Q: What surface does this 94-residue minibinder cover on its target, a DUF6318 domain-containing protein from Arthrobacter?

Target: MNIPVPEKPALADENSVEGLEAFTEWWFELLNYAQATNDFEPLWAVTDKGCKTCTNFEDFVQASYSDEGWIAGGDVKVQSFDSTLEPTVDGTIDSYVSTTQAALTVYGQKGAPKEYFDAYSEPRVGLAISAHESGTWRMYDYGDITVSND

Starting binder: MPLSLDELAEIVFEIALEILREFLRAAREADGGGSPSLTLPVIREFVKSIEELLNSTFDDPEVRRILRDRIIRRIFREVRSKSKSPLWFFSSSQ

A: It covers a face of strands and adjoining loops. The binder's second and third helices lie over target Y96, V125 and L127, with acidic D82, D94 and D141 around them, while its tail reaches target L104 and F117. All structures and binding outcomes here are computed, with no experiment behind them.

Q: Each round changes the current lead, initially this starting binder. I'm tempted to drop the variant with R65→L, I72→V and F76→L. Would I miss a better binder?

A: No, predicted binding declines sharply. In the third helix, R65 hydrogen-bonds to the backbone of target P87, I72 rests on target Y96, and F76 spreads across target Y96, V125, L127 and I145. The variant has no reliable placement. Smaller side chains may underfill this hydrophobic patch, though no single replacement can be blamed.

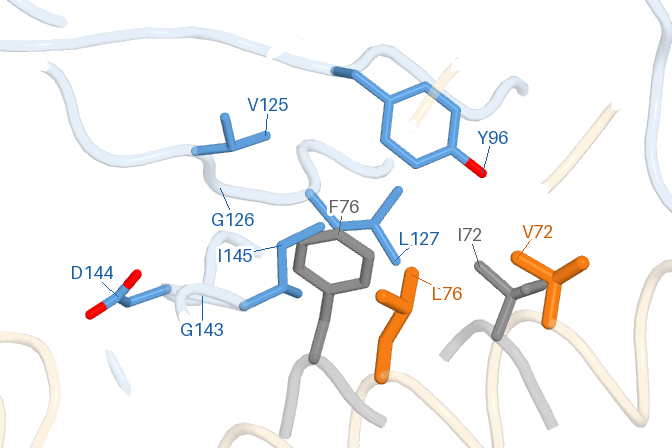
F76→L and I72→V are shown near target Y96, L127 and I145, with old side chains gray, new ones orange and target residues blue. Throughout, dashed lines are the polar contacts of just the one model drawn; the text counts only contacts that most of the models share.

Q: Briefly, how do S37→E and F76→S change binding?

A: They erode predicted binding severely. Loop residue S37 only grazes target E122 and P123, and glutamate could bring like charges together there. Serine at 76 removes a large ring from a nonpolar surface. Either might matter, but the variant cannot be placed with confidence.

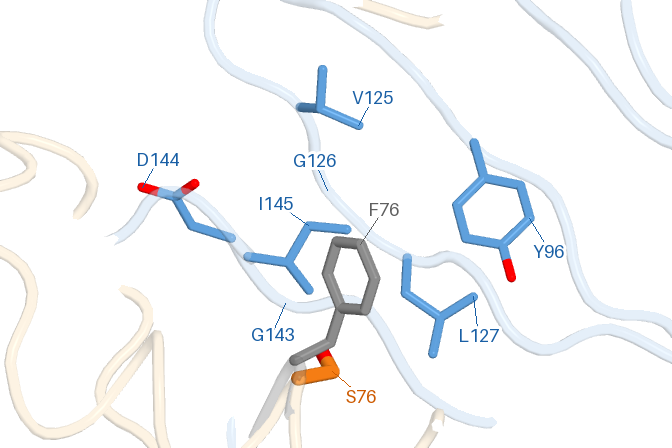
F76→S is shown with target Y96, V125, L127 and I145.

Q: What's the likely effect of I43→S with R80→L?

A: Likely a large loss in binding. I43, in the second helix, lies against target Y96 and V125, whereas loop residue R80 just brushes target T146 and V147. No dependable complex emerges. Losing the hydrophobic isoleucine is a plausible cause, although the pair is not separated.

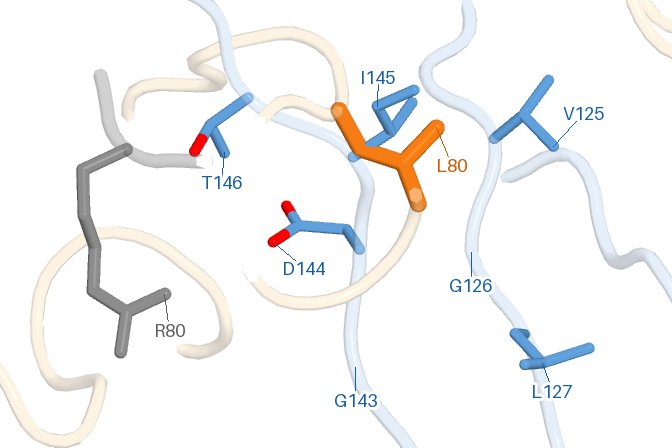
R80→L appears near target D144, I145 and T146, with the variant laid onto the earlier pose.

Q: Do G34→I, S85→F and F89→Q weaken or strengthen the association?

A: They strengthen it in the prediction, and this variant becomes the current lead. Loop positions 34 and 89 have no consistent target partner before or after. Position 85 trades a hydrogen bond to target Q101 for light contact with Q101 and F117. The binder also repositions: its L24 and R28 reach target N149, while its L20 and L38 leave target I145. The replaced residues' own contacts do little to explain the gain.

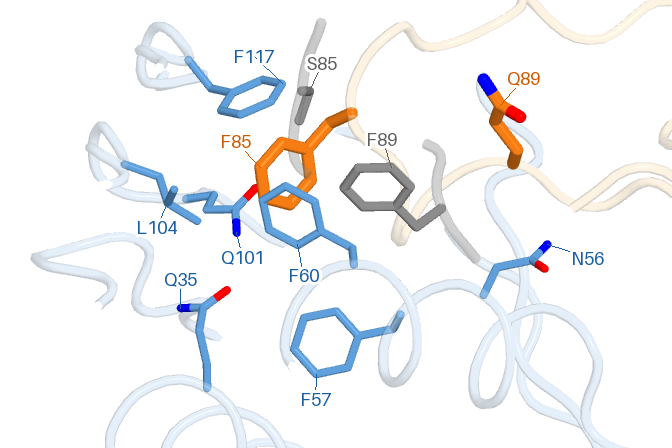
S85→F and F89→Q are shown with target F60, Q101, L104 and F117.

Q: How is the thermodynamic favourability of binding affected by S35→Q and F90→L?

A: It is predicted to go down. Loop position 35 stays peripheral, skimming target N149 and now E122 too. In the tail, L90 meets target F60, where F90 has no stable partner. However, binder L24 loses its backbone hydrogen bond to target N149, which may outweigh that addition.

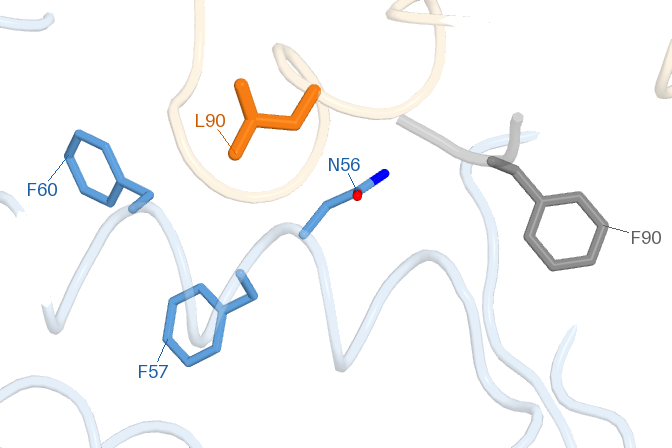
F90→L is shown beside target N56, F57 and F60, with the old binder laid onto the new pose.

Q: Can I order L40→F with R68→K without worrying about losing binding?

A: No, binding likely drops a long way. L40, in the second helix, sits on target S80, Y96, V97 and S98. Phenylalanine leaves V97 and extends to target F81, D82 and V125, while K68 loses arginine's faint contact with the target loop around P87. Binder L24 and L38 also lose backbone hydrogen bonds to target N149 and V147. The bulkier ring may disturb the fit nearby.

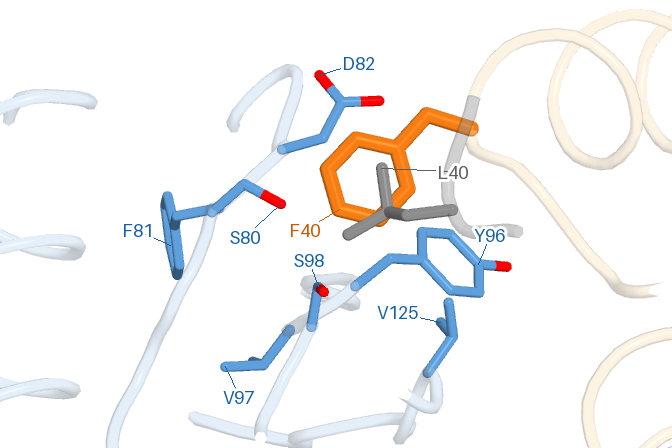
L40→F is shown among target S80, F81, D82, Y96 and S98.

Q: I'm tempted to leave out R44→Y with P86→S. Would that mean missing a better binder?

A: No, leave it out; modelled binding falls steeply. R44, in the second helix, forms a salt bridge with target D82, and P86 in the tail leans on target F60. Tyrosine cannot supply that charge, and serine is more polar and flexible than proline. Both could contribute, but the variant's position is too uncertain to tell.

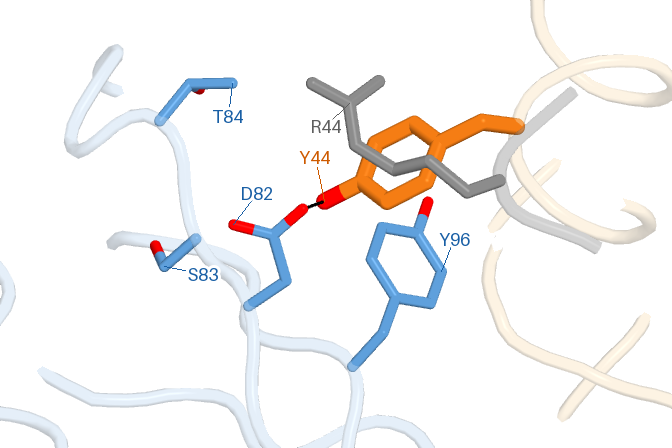
R44→Y is shown near target D82, T84 and Y96.

Q: What do R80→A and L87→H do to binding?

A: They boost predicted binding greatly, and both are carried forward in the current lead. R80 contacts target D144 and I145, whereas alanine keeps only I145. Position 87 moves from target L31 and F57 to N56, F57 and F60, a helical patch that may suit histidine's polar, aromatic ring.

Elsewhere, binder S81 gains a hydrogen bond to target R124, W88 pairs its backbone with target D144, and I43 reaches target V147. The tail seems better seated, though the credit belongs to the pair.

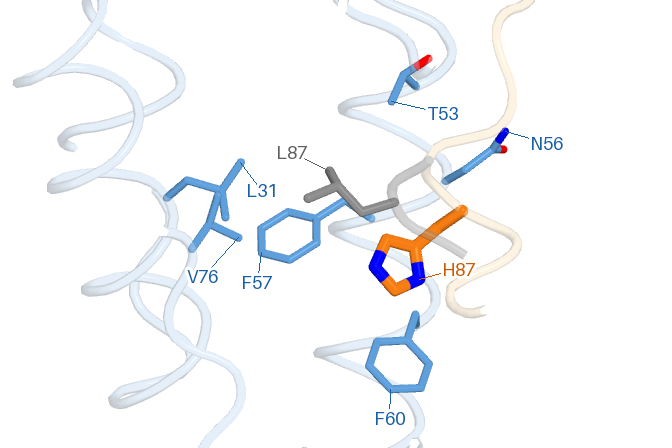
L87→H is shown with target L31, N56, F57 and F60.

Q: What should I expect from P36→K, L38→F and D69→E?

A: Likely a large loss in binding. P36 only skims the target's end, while K36 makes backbone hydrogen bonds with target E122 and N149. F38 keeps leucine's backbone pairing with target V147 and adds contact with N149. But binder L20 and L24 come off V147, and the longer E69 leaves target T88 and approaches target D90. Charge repulsion and lost hydrophobic cover may outweigh the new bonds.

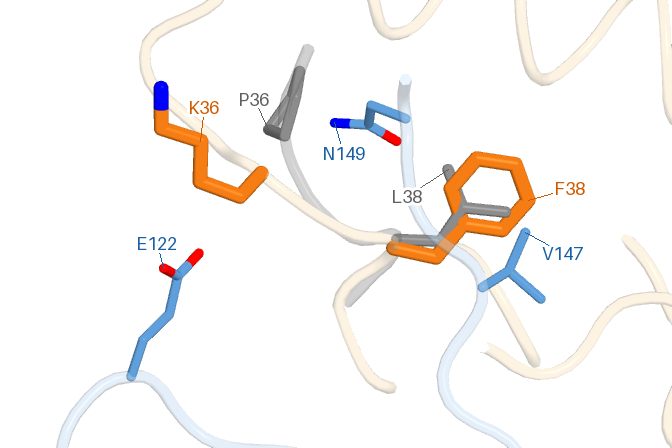
P36→K and L38→F are shown with target E122, V147 and N149.

Q: Does the variant with R73→K and S81→E associate more weakly or more strongly?

A: Much more weakly, by prediction. R73, in the third helix, forms a salt bridge with target D94 and lies across target L127 and I129. Lysine gives these up for a salt bridge to target D141. E81 gains a salt bridge with target R124 and a hydrogen bond to S148, but loses serine's side-chain bond to the target T146 backbone. This suggests that shape matters here as well as charge.

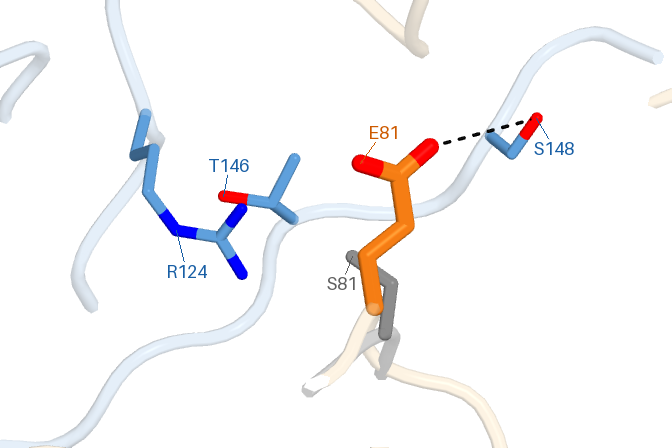
S81→E is shown with target R124, T146 and S148.

Q: What happens to the favourability of binding with P36→A, K82→F and F90→Y?

A: It goes down sharply in the prediction. Position 36 remains marginal. K82 hardly reaches target R124, while F82 settles against target L127 and D141 through G143. In the current lead, F90 covers target L127, G143 and I145, but Y90 finds no lasting partner. The binder shifts, and its L38 releases target V147. F82 may be competing for the patch that F90 occupies.

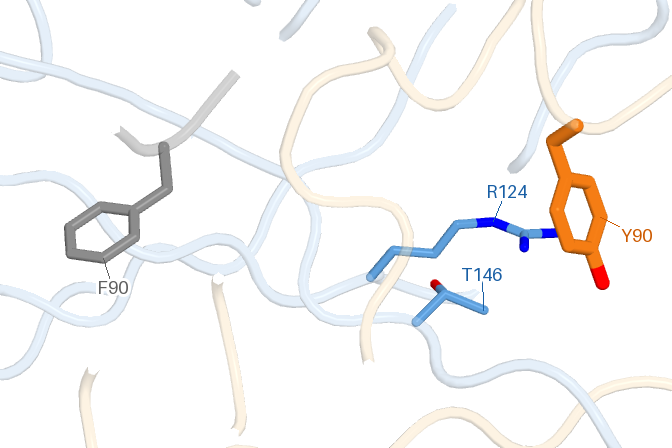
F90→Y is shown with target R124 and T146, with the old binder laid onto the new pose.

Q: Could I order D69→Q, S83→K and F85→N and count on keeping binding?

A: No, expect a large drop. Q69 preserves aspartate's contacts with target T88 and V89, and K83 loses only serine's slight contact with target R124 and D144. F85 by now nestles among target Q101, L104, F117 and Y120, whereas asparagine merely grazes R124. The binder moves, and its L38 detaches from target V147. Vacating the aromatic patch seems the likeliest cause.

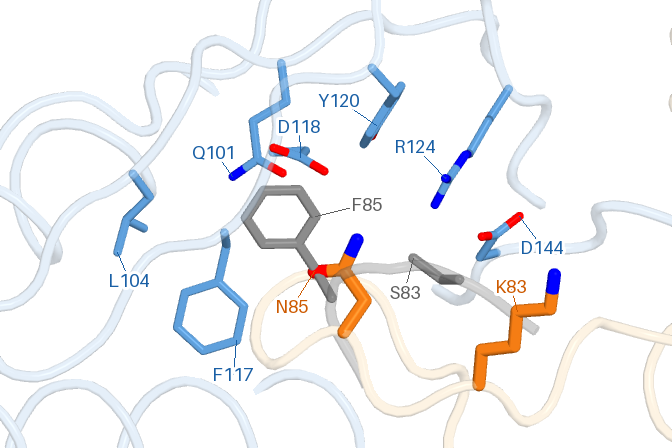
F85→N and S83→K are shown with target L104, F117, Y120 and R124.

Q: Suppose I drop R28→V, L38→A and H87→R from the panel. Am I missing a better binder?

A: No, computed binding declines heavily. R28, in the first helix, touches target N149, L38 grips target V147, and H87 lies on target N56, F57 and F60. The replacements shorten two side chains and swap a compact ring for a long charged one. Without a trustworthy pose, their shares in the loss are unknown.

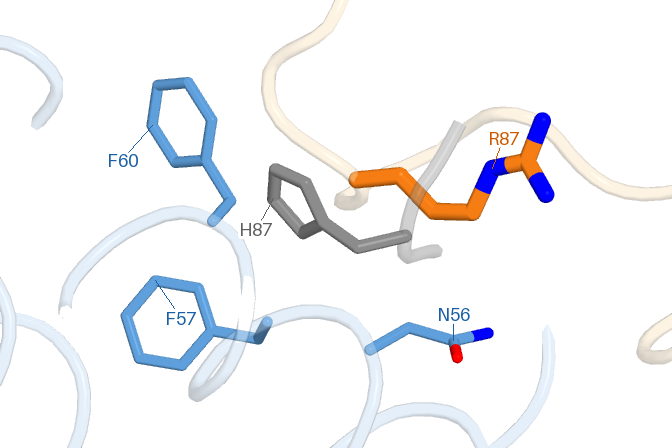
H87→R is shown near target N56, F57 and F60.

Q: Briefly, how do L40→I, D69→V and A80→D change binding?

A: They erode it in the model. I40 keeps most of leucine's partners but trades target V97 for D82 and V125. V69 cannot keep aspartate's hydrogen bond to the target V89 backbone, and D80 leaves target I145, perhaps because a charge suits that surface poorly. The binder repositions, pulling its L24 and L38 off target V147.

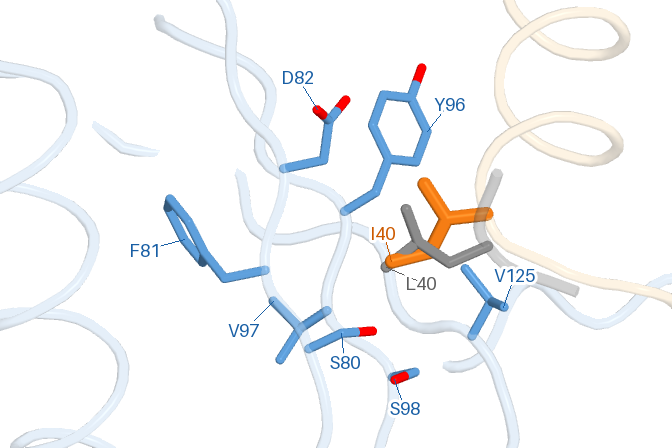
L40→I is shown with target S80, D82, Y96, V97 and V125.

Q: What's the likely effect of A80→G, F85→L and F90→M?

A: Likely a large loss in binding. G80 gives up target I145 and only brushes T146. L85 keeps target F117 and reaches F60, but leaves Q101, L104 and Y120. M90 retains target L127 and G143 without I145. Binder S81 also loses a hydrogen bond to target R124, and W88 leaves target F57. Together, the replacements seem to loosen the tail.

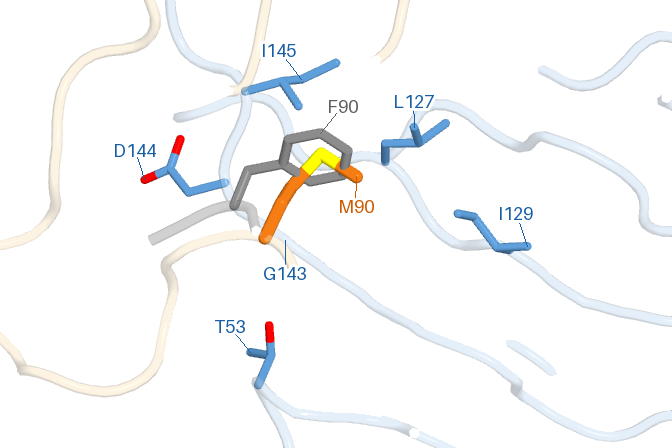
F90→M is shown with target L127, G143 and I145.

Q: Do L40→I, R65→L and F76→L weaken or strengthen the association?

A: They are predicted to weaken it greatly. I40 loses target V97 and S98 while gaining D82 and V125, and L65 touches target V89 just as arginine does. F76 spans target I145 and V147 in the current lead, whereas leucine contacts Y96 and I145. Binder L20 and L38 also lose interactions with target V147, so a weaker hold there may explain the result.

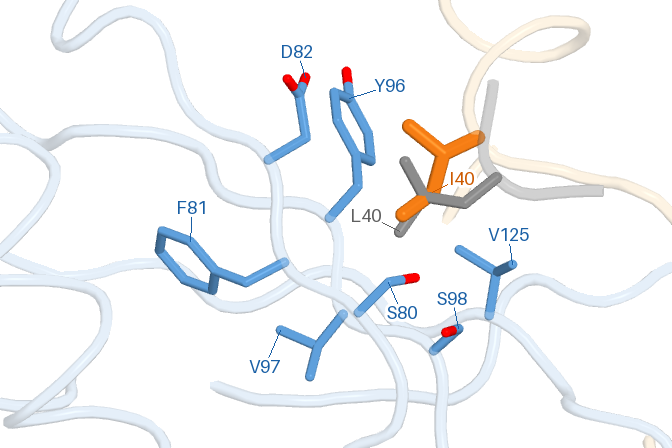
L40→I is shown against target S80, D82, Y96, S98 and V125.

Q: Which design comes out best overall?

A: The one carrying G34→I, R80→A, S85→F, L87→H and F89→Q. It is predicted to bind far better than the start, with a confidently modelled interface.

Final binder: MPLSLDELAEIVFEIALEILREFLRAAREADGGISPSLTLPVIREFVKSIEELLNSTFDDPEVRRILRDRIIRRIFREVASKSKFPHWQFSSSQ

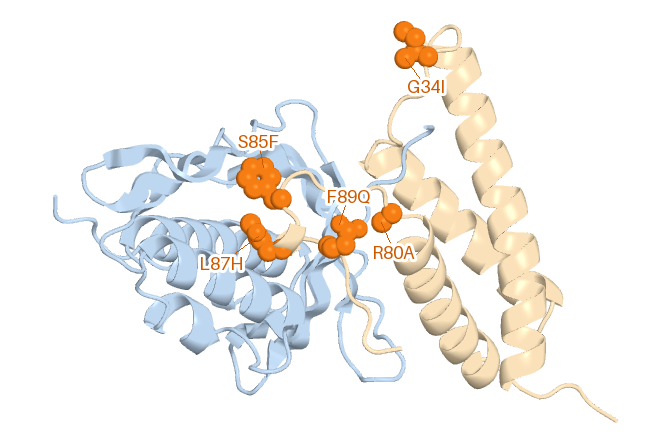
The whole final complex shows the target in pale blue, the binder in pale orange and side chains that differ from the start as orange spheres.

Q: What does this target want from a binder?

A: The predictions favor hydrophobic side chains that fit its strand face: binder L40, I43 and V47 over target Y96, and L20, L24, L38 and F76 around target V147. Backbone pairing adds to this, joining binder L38, S81 and W88 to target V147, T146 and D144.

In the tail, they favor a small alanine at 80, followed by rings: F85 by target F117 and Y120, H87 by F57 and F60, W88 by L31 and Y142, and F90 by L127 and I145. The favored polar partners are binder R44 for target D82, R73 for D94, D69 for the V89 backbone and S81 for R124.

They argue against shrinking F76 or F85, reshaping L40, bringing a negative charge close to target D90, or gaining contacts at the cost of the hold on target V147. Since the replacements all come in groups, these preferences for individual positions remain inferences.